Target, a TPM domain-containing protein from Spirochaetales (possibly a single domain of it): MKKSLTLRILLGLIISLGRIFQIASLEVPPLSGYVNDNARLLSSSESSQIENYLAAVENSSGAQIVLLTIPSLEGDSLESFSIRVAEKWALGQSDRDDGILLLVAFI

Starting binder, a nanobody of 115 residues: EVQLVESGGGLVQTGDSLRLSCAASGSIGEIYYMAWFRQAPGKQRELVARVNFKGVPFYADFAKVRFTISRDTAKQTVYLQMSSLRPEDTAVYYCAVLAEGNRYWGQGTQVTVSS

Structure prediction before any mutation:
């Protein structure tokens, strides 16, 4: 009896831990431009000026600089989320490492 | 399945022009880049030019004056207009497409420039 109850408690804990881990991954938003202001930190004018500047930087230097703002990490780690964004958006994957993600996230 | 169909390569004389094209077909998703690379015998594959989803180009130094990259978003096609070709431009030219974290390569098209 005692071993059977202990096994059921252990299985319950493993299942619960697995579910908690799965909830912590924030989905990567779609890439819409050089400026992806999902946290609404910028006016339309500010967004356009930054967009034009980052396009000029890529045209002249090859540097792929993309801004993403999000309202919350929703419990995800900044480092893990940043890596997934860069991978999905193919930053730095076309040639020799000239991709940069500027991420602004609130907790 | 994604397929890249390259065309326009061939044998030409010094000073000639060629236009390469590459069409992406299949369920490729959102395309972030289309690019041309080249590989001469005994050399590493090198970027010639790329164009991103906003239509912004970037050129290798050797290509800036003589080559022009462009794309047709509706046809999912990238072009490389090559002018004033030289024997040192002799290489296999590869189309590359980067879409949603995946990189796809064409089979390559041979460009040979004779003196």
């Amino acid at each position: 009896m005692k071993k059977s109850l202990t096994l059921r408690i252990l299985l319950g804990l493993i299942i619960s831990l697995g579910r908690i881990f799965q909830i912590a991954s924030l989905e990567v938003p779609p890439l819409s431009g050089y400026v992806n202001d999902n946290a609404r930190l910028l006016s339309s004018s500010e967004s356009s000026q930054i967009e034009n500047y980052l396009a000029a930087v890529e045209n002249s230097s090859g540097a792929q600089i993309v801004l993403l703002t999000i309202p919350s990490l929703e419990g995800d780690s900044l480092e893990s989320f940043s890596i997934r964004v860069a991978e999905k958006w193919a930053l730095g994957q076309s040639d020799r490492d000239d991709g940069i993600l500027l991420l602004v996230a609130f907790i | 399945e994604v397929q890249l169909v390259e065309s326009g390569g061939g044998l030409v004389q010094t000073g000639d022009s060629l236009r390469l094209s590459c069409a992406a077909s299949g369920s490729i998703g959102e395309i972030y880049y289309m690019a041309w690379f080249r590989q001469a015998p005994g050399k590493q594959r090198e970027l010639v030019a790329r164009v991103n989803f906003k239509g912004v180009p970037f050129y290798a130094d050797f290509a800036k004056v003589r080559f022009t990259i462009s794309r047709d978003t509706a046809k999912q096609t990238v072009y490389l207009q090559m002018s004033s070709l030289r024997p040192e431009d002799t290489a296999v030219y590869y189309c590359a497409v980067l879409a949603e974290g995946n990189r796809y390569w064409g089979q390559g098209t041979q460009v040979t420039v004779s003196s």

The site spans a helical stretch of the target around E58 and N59, a loop running from L31 to Y34, and the segment from K88 to D98. In the starting design, the binder's CDR1 lies against target L31, Q64 and K88 to A90. CDR2 reaches from the L31 loop across the helix to target D95 and D98, and CDR3 meets target A90 and Q93. Positions are counted sequentially along each chain, without an antibody numbering scheme.

All structures and binding outcomes here are computed predictions, and none is measured in an assay. Each mutant is built from and compared with the template, meaning the best design so far. Swaps are always in the binder.

The first mutant carries R to K at position 50, in CDR2, and is predicted to underperform the template in binding the target. The arginine forms salt bridges with target E58, D95 and D98 and a hydrogen bond to the backbone of G62. With lysine, the binder cannot be placed reliably. Charge is conserved, so in this setting the reach and broad hydrogen-bonding head of arginine may matter.

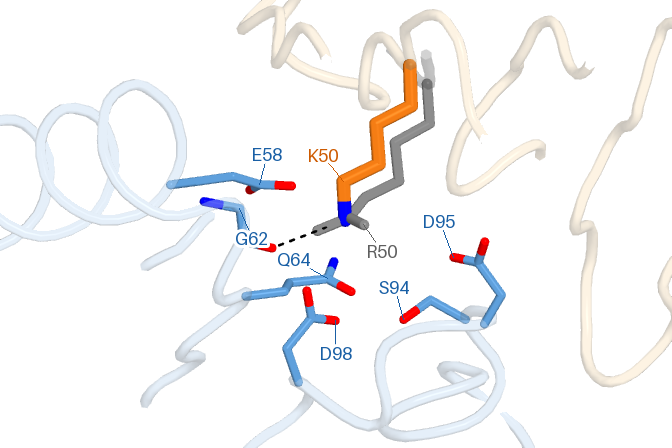
R to K at position 50 near target E58, G62, D95 and D98, with the old side chain in gray, the new one in orange and target residues in blue. Throughout, dashed lines are the polar contacts of just the one model drawn; a bond that most other predictions lack is treated as absent in the text.

After R to L at position 103, in CDR3, the modelled interface is plausibly less stable. The arginine donates a hydrogen bond to the backbone of target Q93, which a leucine side chain cannot do. The mutant has no dependable binding geometry, hinting that this loop of the target needs a polar partner.

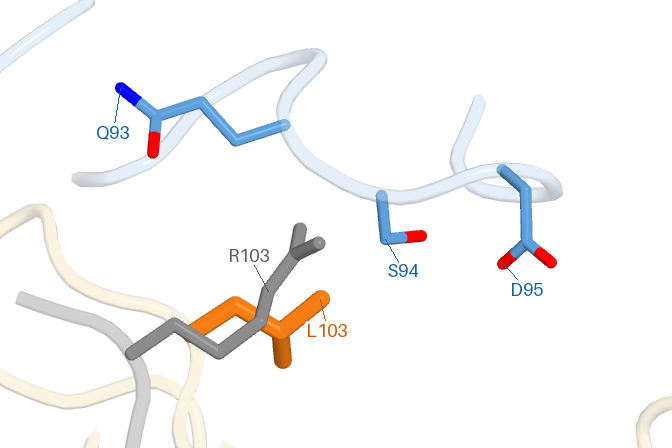
R to L at position 103, with target Q93, S94 and D95.

The next mutant combines R to N at position 50 with K to T at position 54, both in CDR2. The predicted verdict is an impaired binder. Short, neutral side chains replace the arginine facing the target's acidic cluster and the lysine paired with target E51, and the placement becomes uncertain. Lost charge pairing is a reasonable explanation, but the effects of the two swaps cannot be separated.

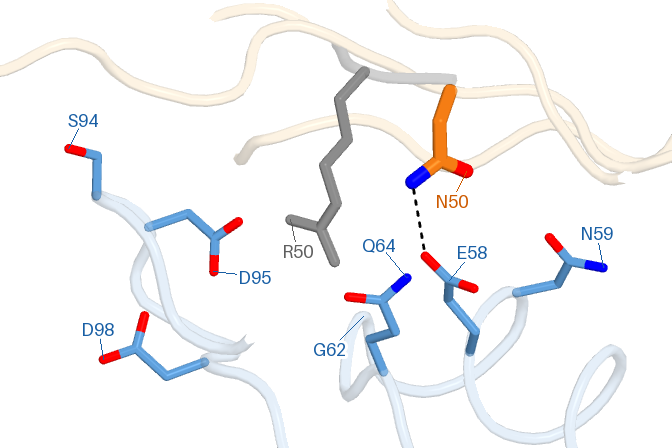
R to N at position 50, with target E58, G62, D95 and D98.

Once K to L at position 54 is made, the predicted interaction is strengthened. The lysine lies against target Y34 and forms a salt bridge with E51. Leucine gives up that bridge and rests on both G33 and Y34. Binder F53 loses touch with target G33, while binder R103 gains a hydrogen bond to the backbone of target S94. Covering this patch with a compact nonpolar group seems worth more than the ion pair. L54 enters the template.

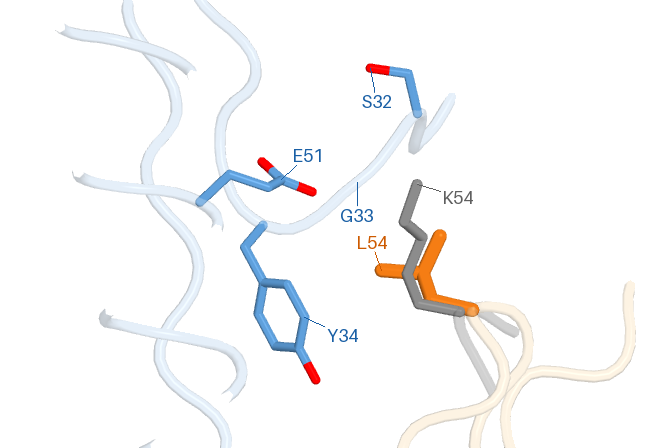
K to L at position 54, with target G33, Y34 and E51.

With Y to D at position 32, in CDR1, predicted affinity falls sharply. The tyrosine sits against target L31, W89 and A90 and hydrogen-bonds to the backbone of K88. The aspartate mutant finds no convincing position on the target. A short, charged side chain probably cannot cover this greasy surface, and it is costly to pull out of water.

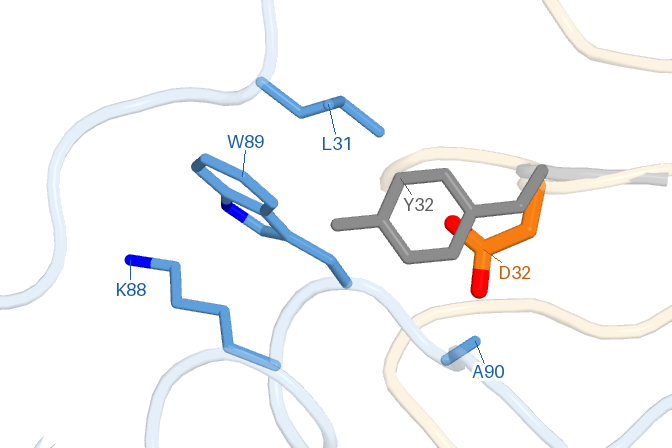
Y to D at position 32, laid onto the template's pose, with target L31, K88, W89 and A90.

For binding to the target, P to T at position 57, in CDR2, is predicted to be beneficial. Proline hydrogen-bonds to target N59 only through its backbone. Threonine keeps that bond and adds one from its hydroxyl, a natural partner for an asparagine amide and a likely source of the gain. T57 is carried forward.

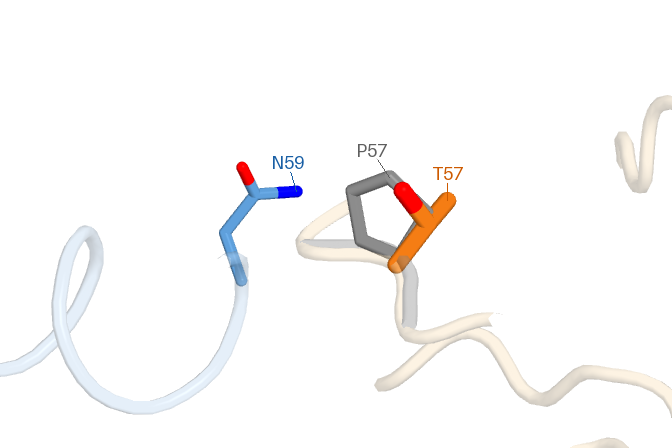
P to T at position 57, with target N59.

The mutant carrying L to N at position 98, in CDR3, outperforms the template in predicted binding. Leucine leans on target Q93, whereas asparagine only grazes A90 and Q93. Nearby, binder E100 now meets target K88 and forms a salt bridge with it, though binder Y33 loses a hydrogen bond to target E58. The benefit may be indirect, with CDR3 settling better once the leucine is gone. The template takes N98.

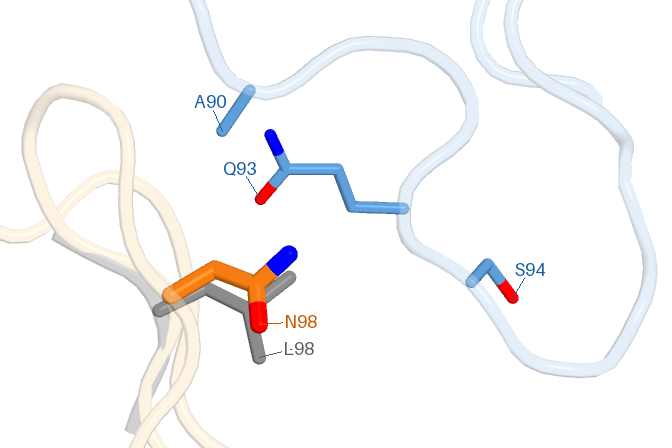
L to N at position 98, with target A90, Q93 and S94.

After R to F at position 50 together with N to T at position 52, both in CDR2, the modelled interface is plausibly far less stable. In the template, R50 pairs with target E58 and D98, bonds to the backbone of G62 and touches Q64, while N52 hydrogen-bonds to target Y34 and E58. No trustworthy arrangement emerges for the mutant. Phenylalanine offers nothing to the carboxylates, and threonine may be too short to stand in for the amide. Either swap or both could be responsible.

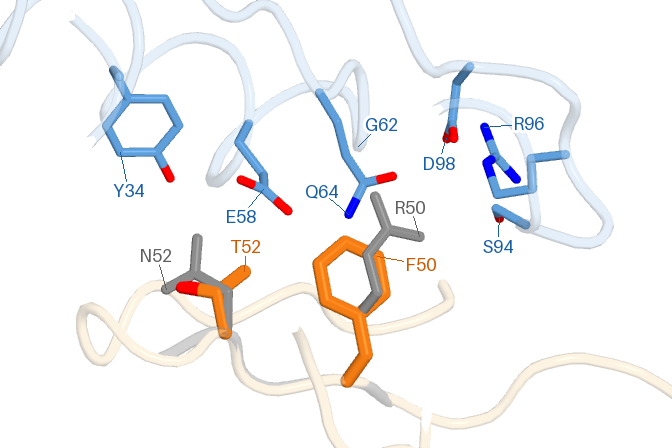
R to F at position 50 and N to T at position 52, laid onto the template's pose, with target Y34, E58, G62 and D98.

Another mutant pairs N to G at position 52 with L to Y at position 54. The computed verdict is a severely impaired binder. Glycine removes the amide linking target Y34 and E58, and tyrosine puts a large ring where leucine covers G33 and Y34. The model cannot settle on a bound geometry. Missing hydrogen bonds and crowding are both possible causes.

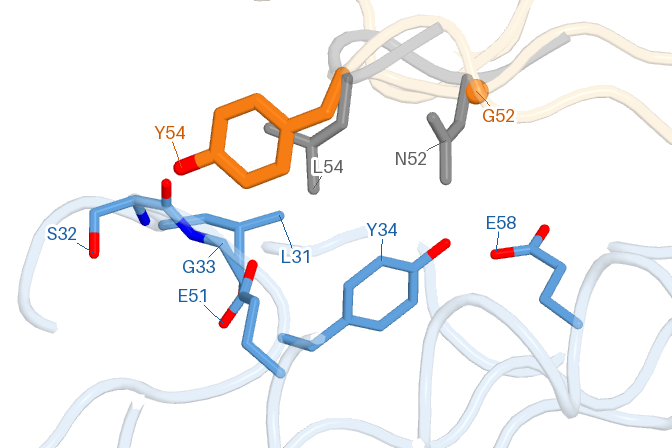
N to G at position 52 and L to Y at position 54, laid onto the template's pose, with target G33, Y34 and E58.

Once Y to H at position 33, in CDR1, and R to K at position 50 are made together, the predicted interaction is strengthened. The tyrosine only skims target Q64, A90, Q93 and S94, but histidine hydrogen-bonds to Q93. Lysine keeps the salt bridges to target E58 and D98 and the bond to the backbone of G62, and lies along E58 and G62. Binder F37 and F58 lose contact with target D95 and R96, respectively.

The same lysine swap scores worse on the starting design, so its effect appears to depend on its surroundings. The smaller histidine may help accommodate it, but positions 54, 57 and 98 have also changed in the meantime. Both H33 and K50 join the template.

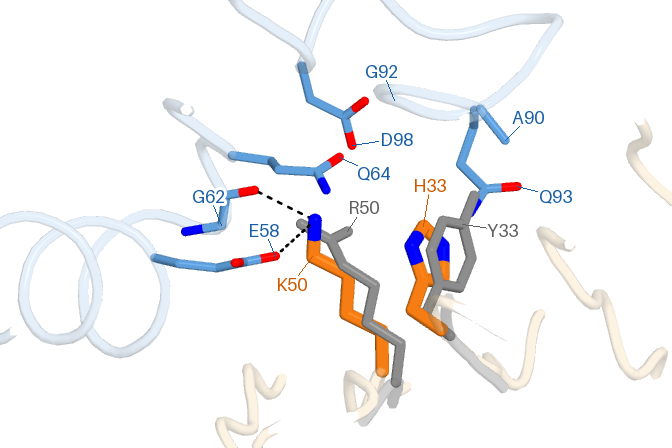
Y to H at position 33 and R to K at position 50, with target E58, G62, Q93 and D98.

With Y replacing R at position 103, predicted affinity drops steeply. In this template the arginine rests on target A90 and hydrogen-bonds to the backbone of L91 and G92, while tyrosine merely lies against S94. Binder N98 also loses its bond to the backbone of target A90, and binder F37 and K50 lose packing against target Q93 and E58. Taken with the leucine mutant, this suggests that the loop's backbone carbonyls favor a long side chain rich in hydrogen-bond donors.

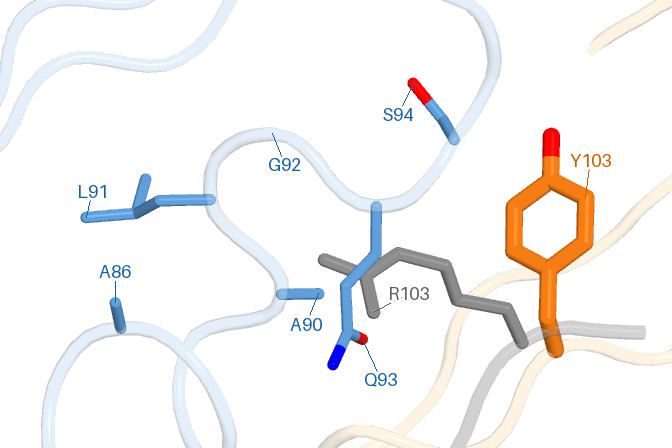
R to Y at position 103, with target A90, L91, G92 and S94.

For binding, F to Y at position 58, in CDR2, is predicted to be about neutral. Either ring lies over target S60, S61 and G62, and the added hydroxyl finds no new partner. The shared aromatic face seems to provide the contact. The template keeps F58.

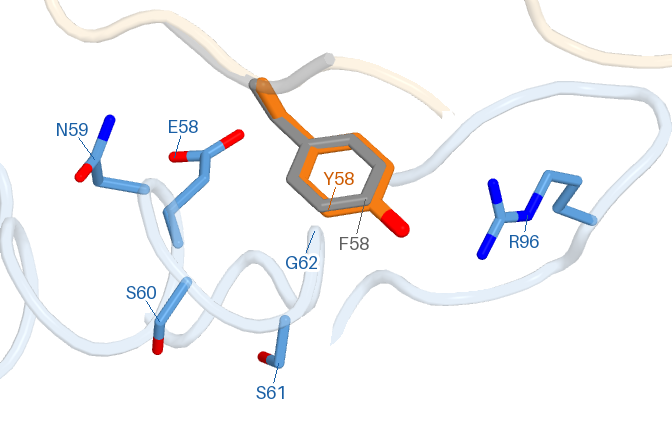
F to Y at position 58, with target S60, S61 and G62.

The mutant carrying F to V at position 53, in CDR2, and N to H at position 98 falls far short of the template in predicted binding. Phenylalanine covers target L31 and S32, while valine makes no lasting contact. N98, which in this template bonds to the backbone of target A90 and G92, gives way to a histidine that keeps only the A90 bond and presses against A90 and Q93. Binder K50 also loses its packing against target E58. An uncovered L31, extra bulk at position 98, or both could explain the loss.

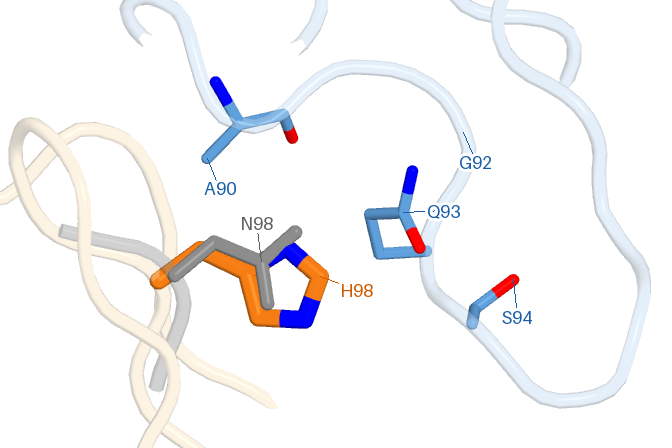
N to H at position 98, with target A90, G92 and Q93.

After V to N at position 56, in CDR2, the modelled interface is plausibly about as stable as before. Valine nestles among target Y34, A55, E58 and N59. Asparagine instead hydrogen-bonds to Y34 and the backbone of A55, and binder N52 loses its bond to target E58. The gains and losses appear to cancel, and V56 stays.

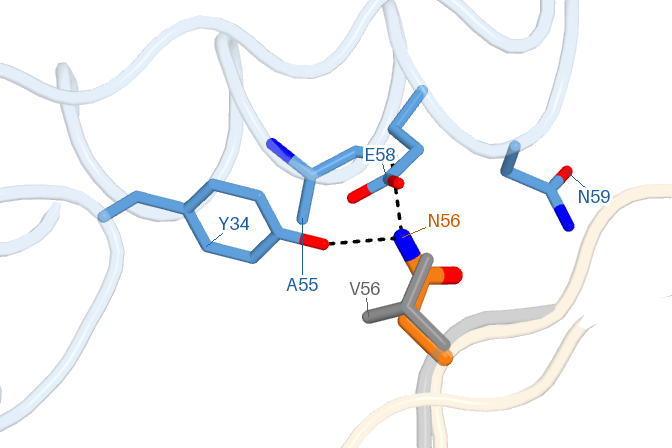
V to N at position 56, with target Y34, A55, E58 and N59.

The next mutant has L to F at position 54. The predicted verdict is a heavily impaired binder. The ring keeps leucine's contacts with target G33 and Y34 and extends to S32, but binder F53 loses target S32, V56 loses A55, and K50 no longer lies snugly against E58. The larger side chain probably disturbs the seating of CDR2, which would also fit the earlier mutant containing tyrosine here.

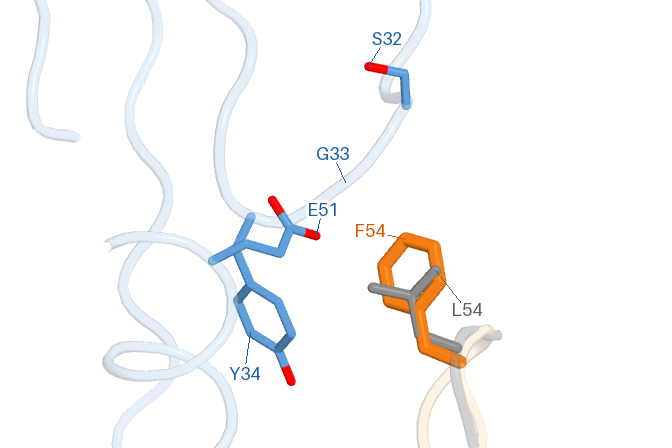
L to F at position 54, with target S32, G33 and Y34.

Once N to G at position 98 is made, the predicted interaction is strengthened. The asparagine's bonds to the backbone of target A90 and G92 disappear, and glycine hardly reaches A90. Other binder residues engage instead: H33 bonds to the backbone of target A90, K50 touches Q93, and framework W105 hydrogen-bonds to S94. The sequence from leucine to asparagine to glycine suggests that leaving room here lets the neighbors fit the target loop. G98 passes into the template.

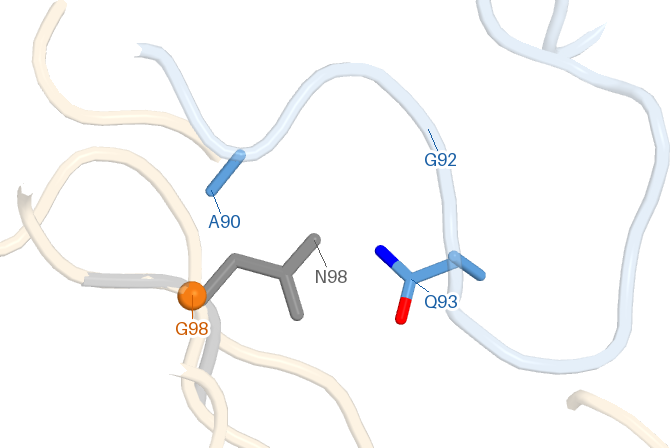
N to G at position 98, with target A90, G92 and Q93.

With Y to E at position 32 and A to V at position 99, in CDR3, predicted affinity falls a long way. The tyrosine covers target L31 and W89, and the alanine just brushes K88 and A90. The mutant's placement is unresolved. Glutamate on the hydrophobic patch echoes the aspartate result, though the bulkier valine may contribute too.

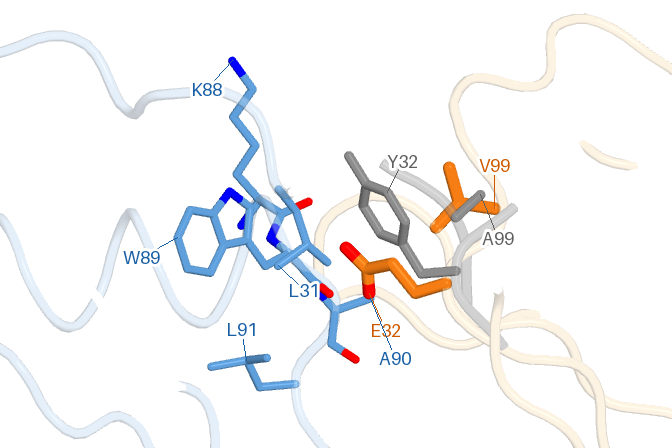
Y to E at position 32 and A to V at position 99, laid onto the template's pose, with target L31, K88, W89 and A90.

The best design overall carries Y to H at position 33, R to K at position 50, K to L at position 54, P to T at position 57 and L to G at position 98. It is predicted to bind far better than the starting design, and its interface is modelled with confidence.

Final sequence: EVQLVESGGGLVQTGDSLRLSCAASGSIGEIYHMAWFRQAPGKQRELVAKVNFLGVTFYADFAKVRFTISRDTAKQTVYLQMSSLRPEDTAVYYCAVGAEGNRYWGQGTQVTVSS

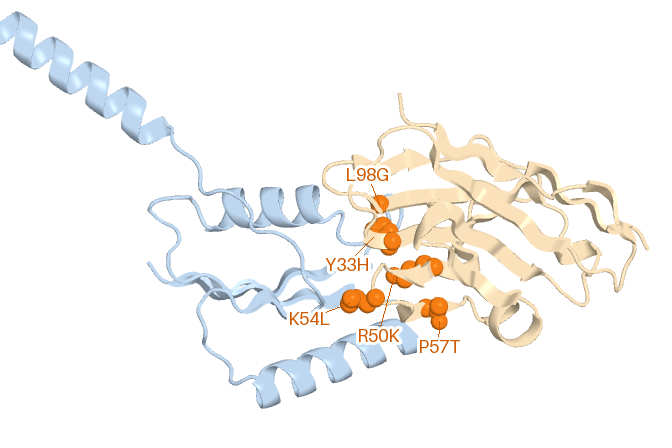
The final complex, with the target in pale blue, the binder in pale orange and side chains that differ from the start as orange spheres.

The predictions favor nonpolar cover for the target's L31 to Y34 loop and W89, supplied by aromatic binder residues Y32 and F53 and a medium-sized L54. They favor a positive charge at binder position 50, facing target E58 and D98, with lysine working in the company of H33 and the other retained swaps. Beside it, binder N52 links target Y34 and E58. Threonine is preferred to proline at position 57, although only its backbone bond to target N59 shows in the final model. Position 56 accepts valine or asparagine, and position 58 accepts phenylalanine or tyrosine.

Along the target's A90 to S94 loop, the predictions favor hydrogen-bonding partners, above all binder R103 along with H33 and W105, and as little side chain as possible at position 98. Salt bridges from binder E100 to target K88 and from binder R45 to target D95 flank this loop, though neither is tested directly. The predictions argue against an acidic residue at position 32, an aromatic ring at 54, and leucine or tyrosine at 103. Removing the charge at 50, replacing N52 and shrinking F53 also look unfavorable, but that evidence comes only from paired swaps.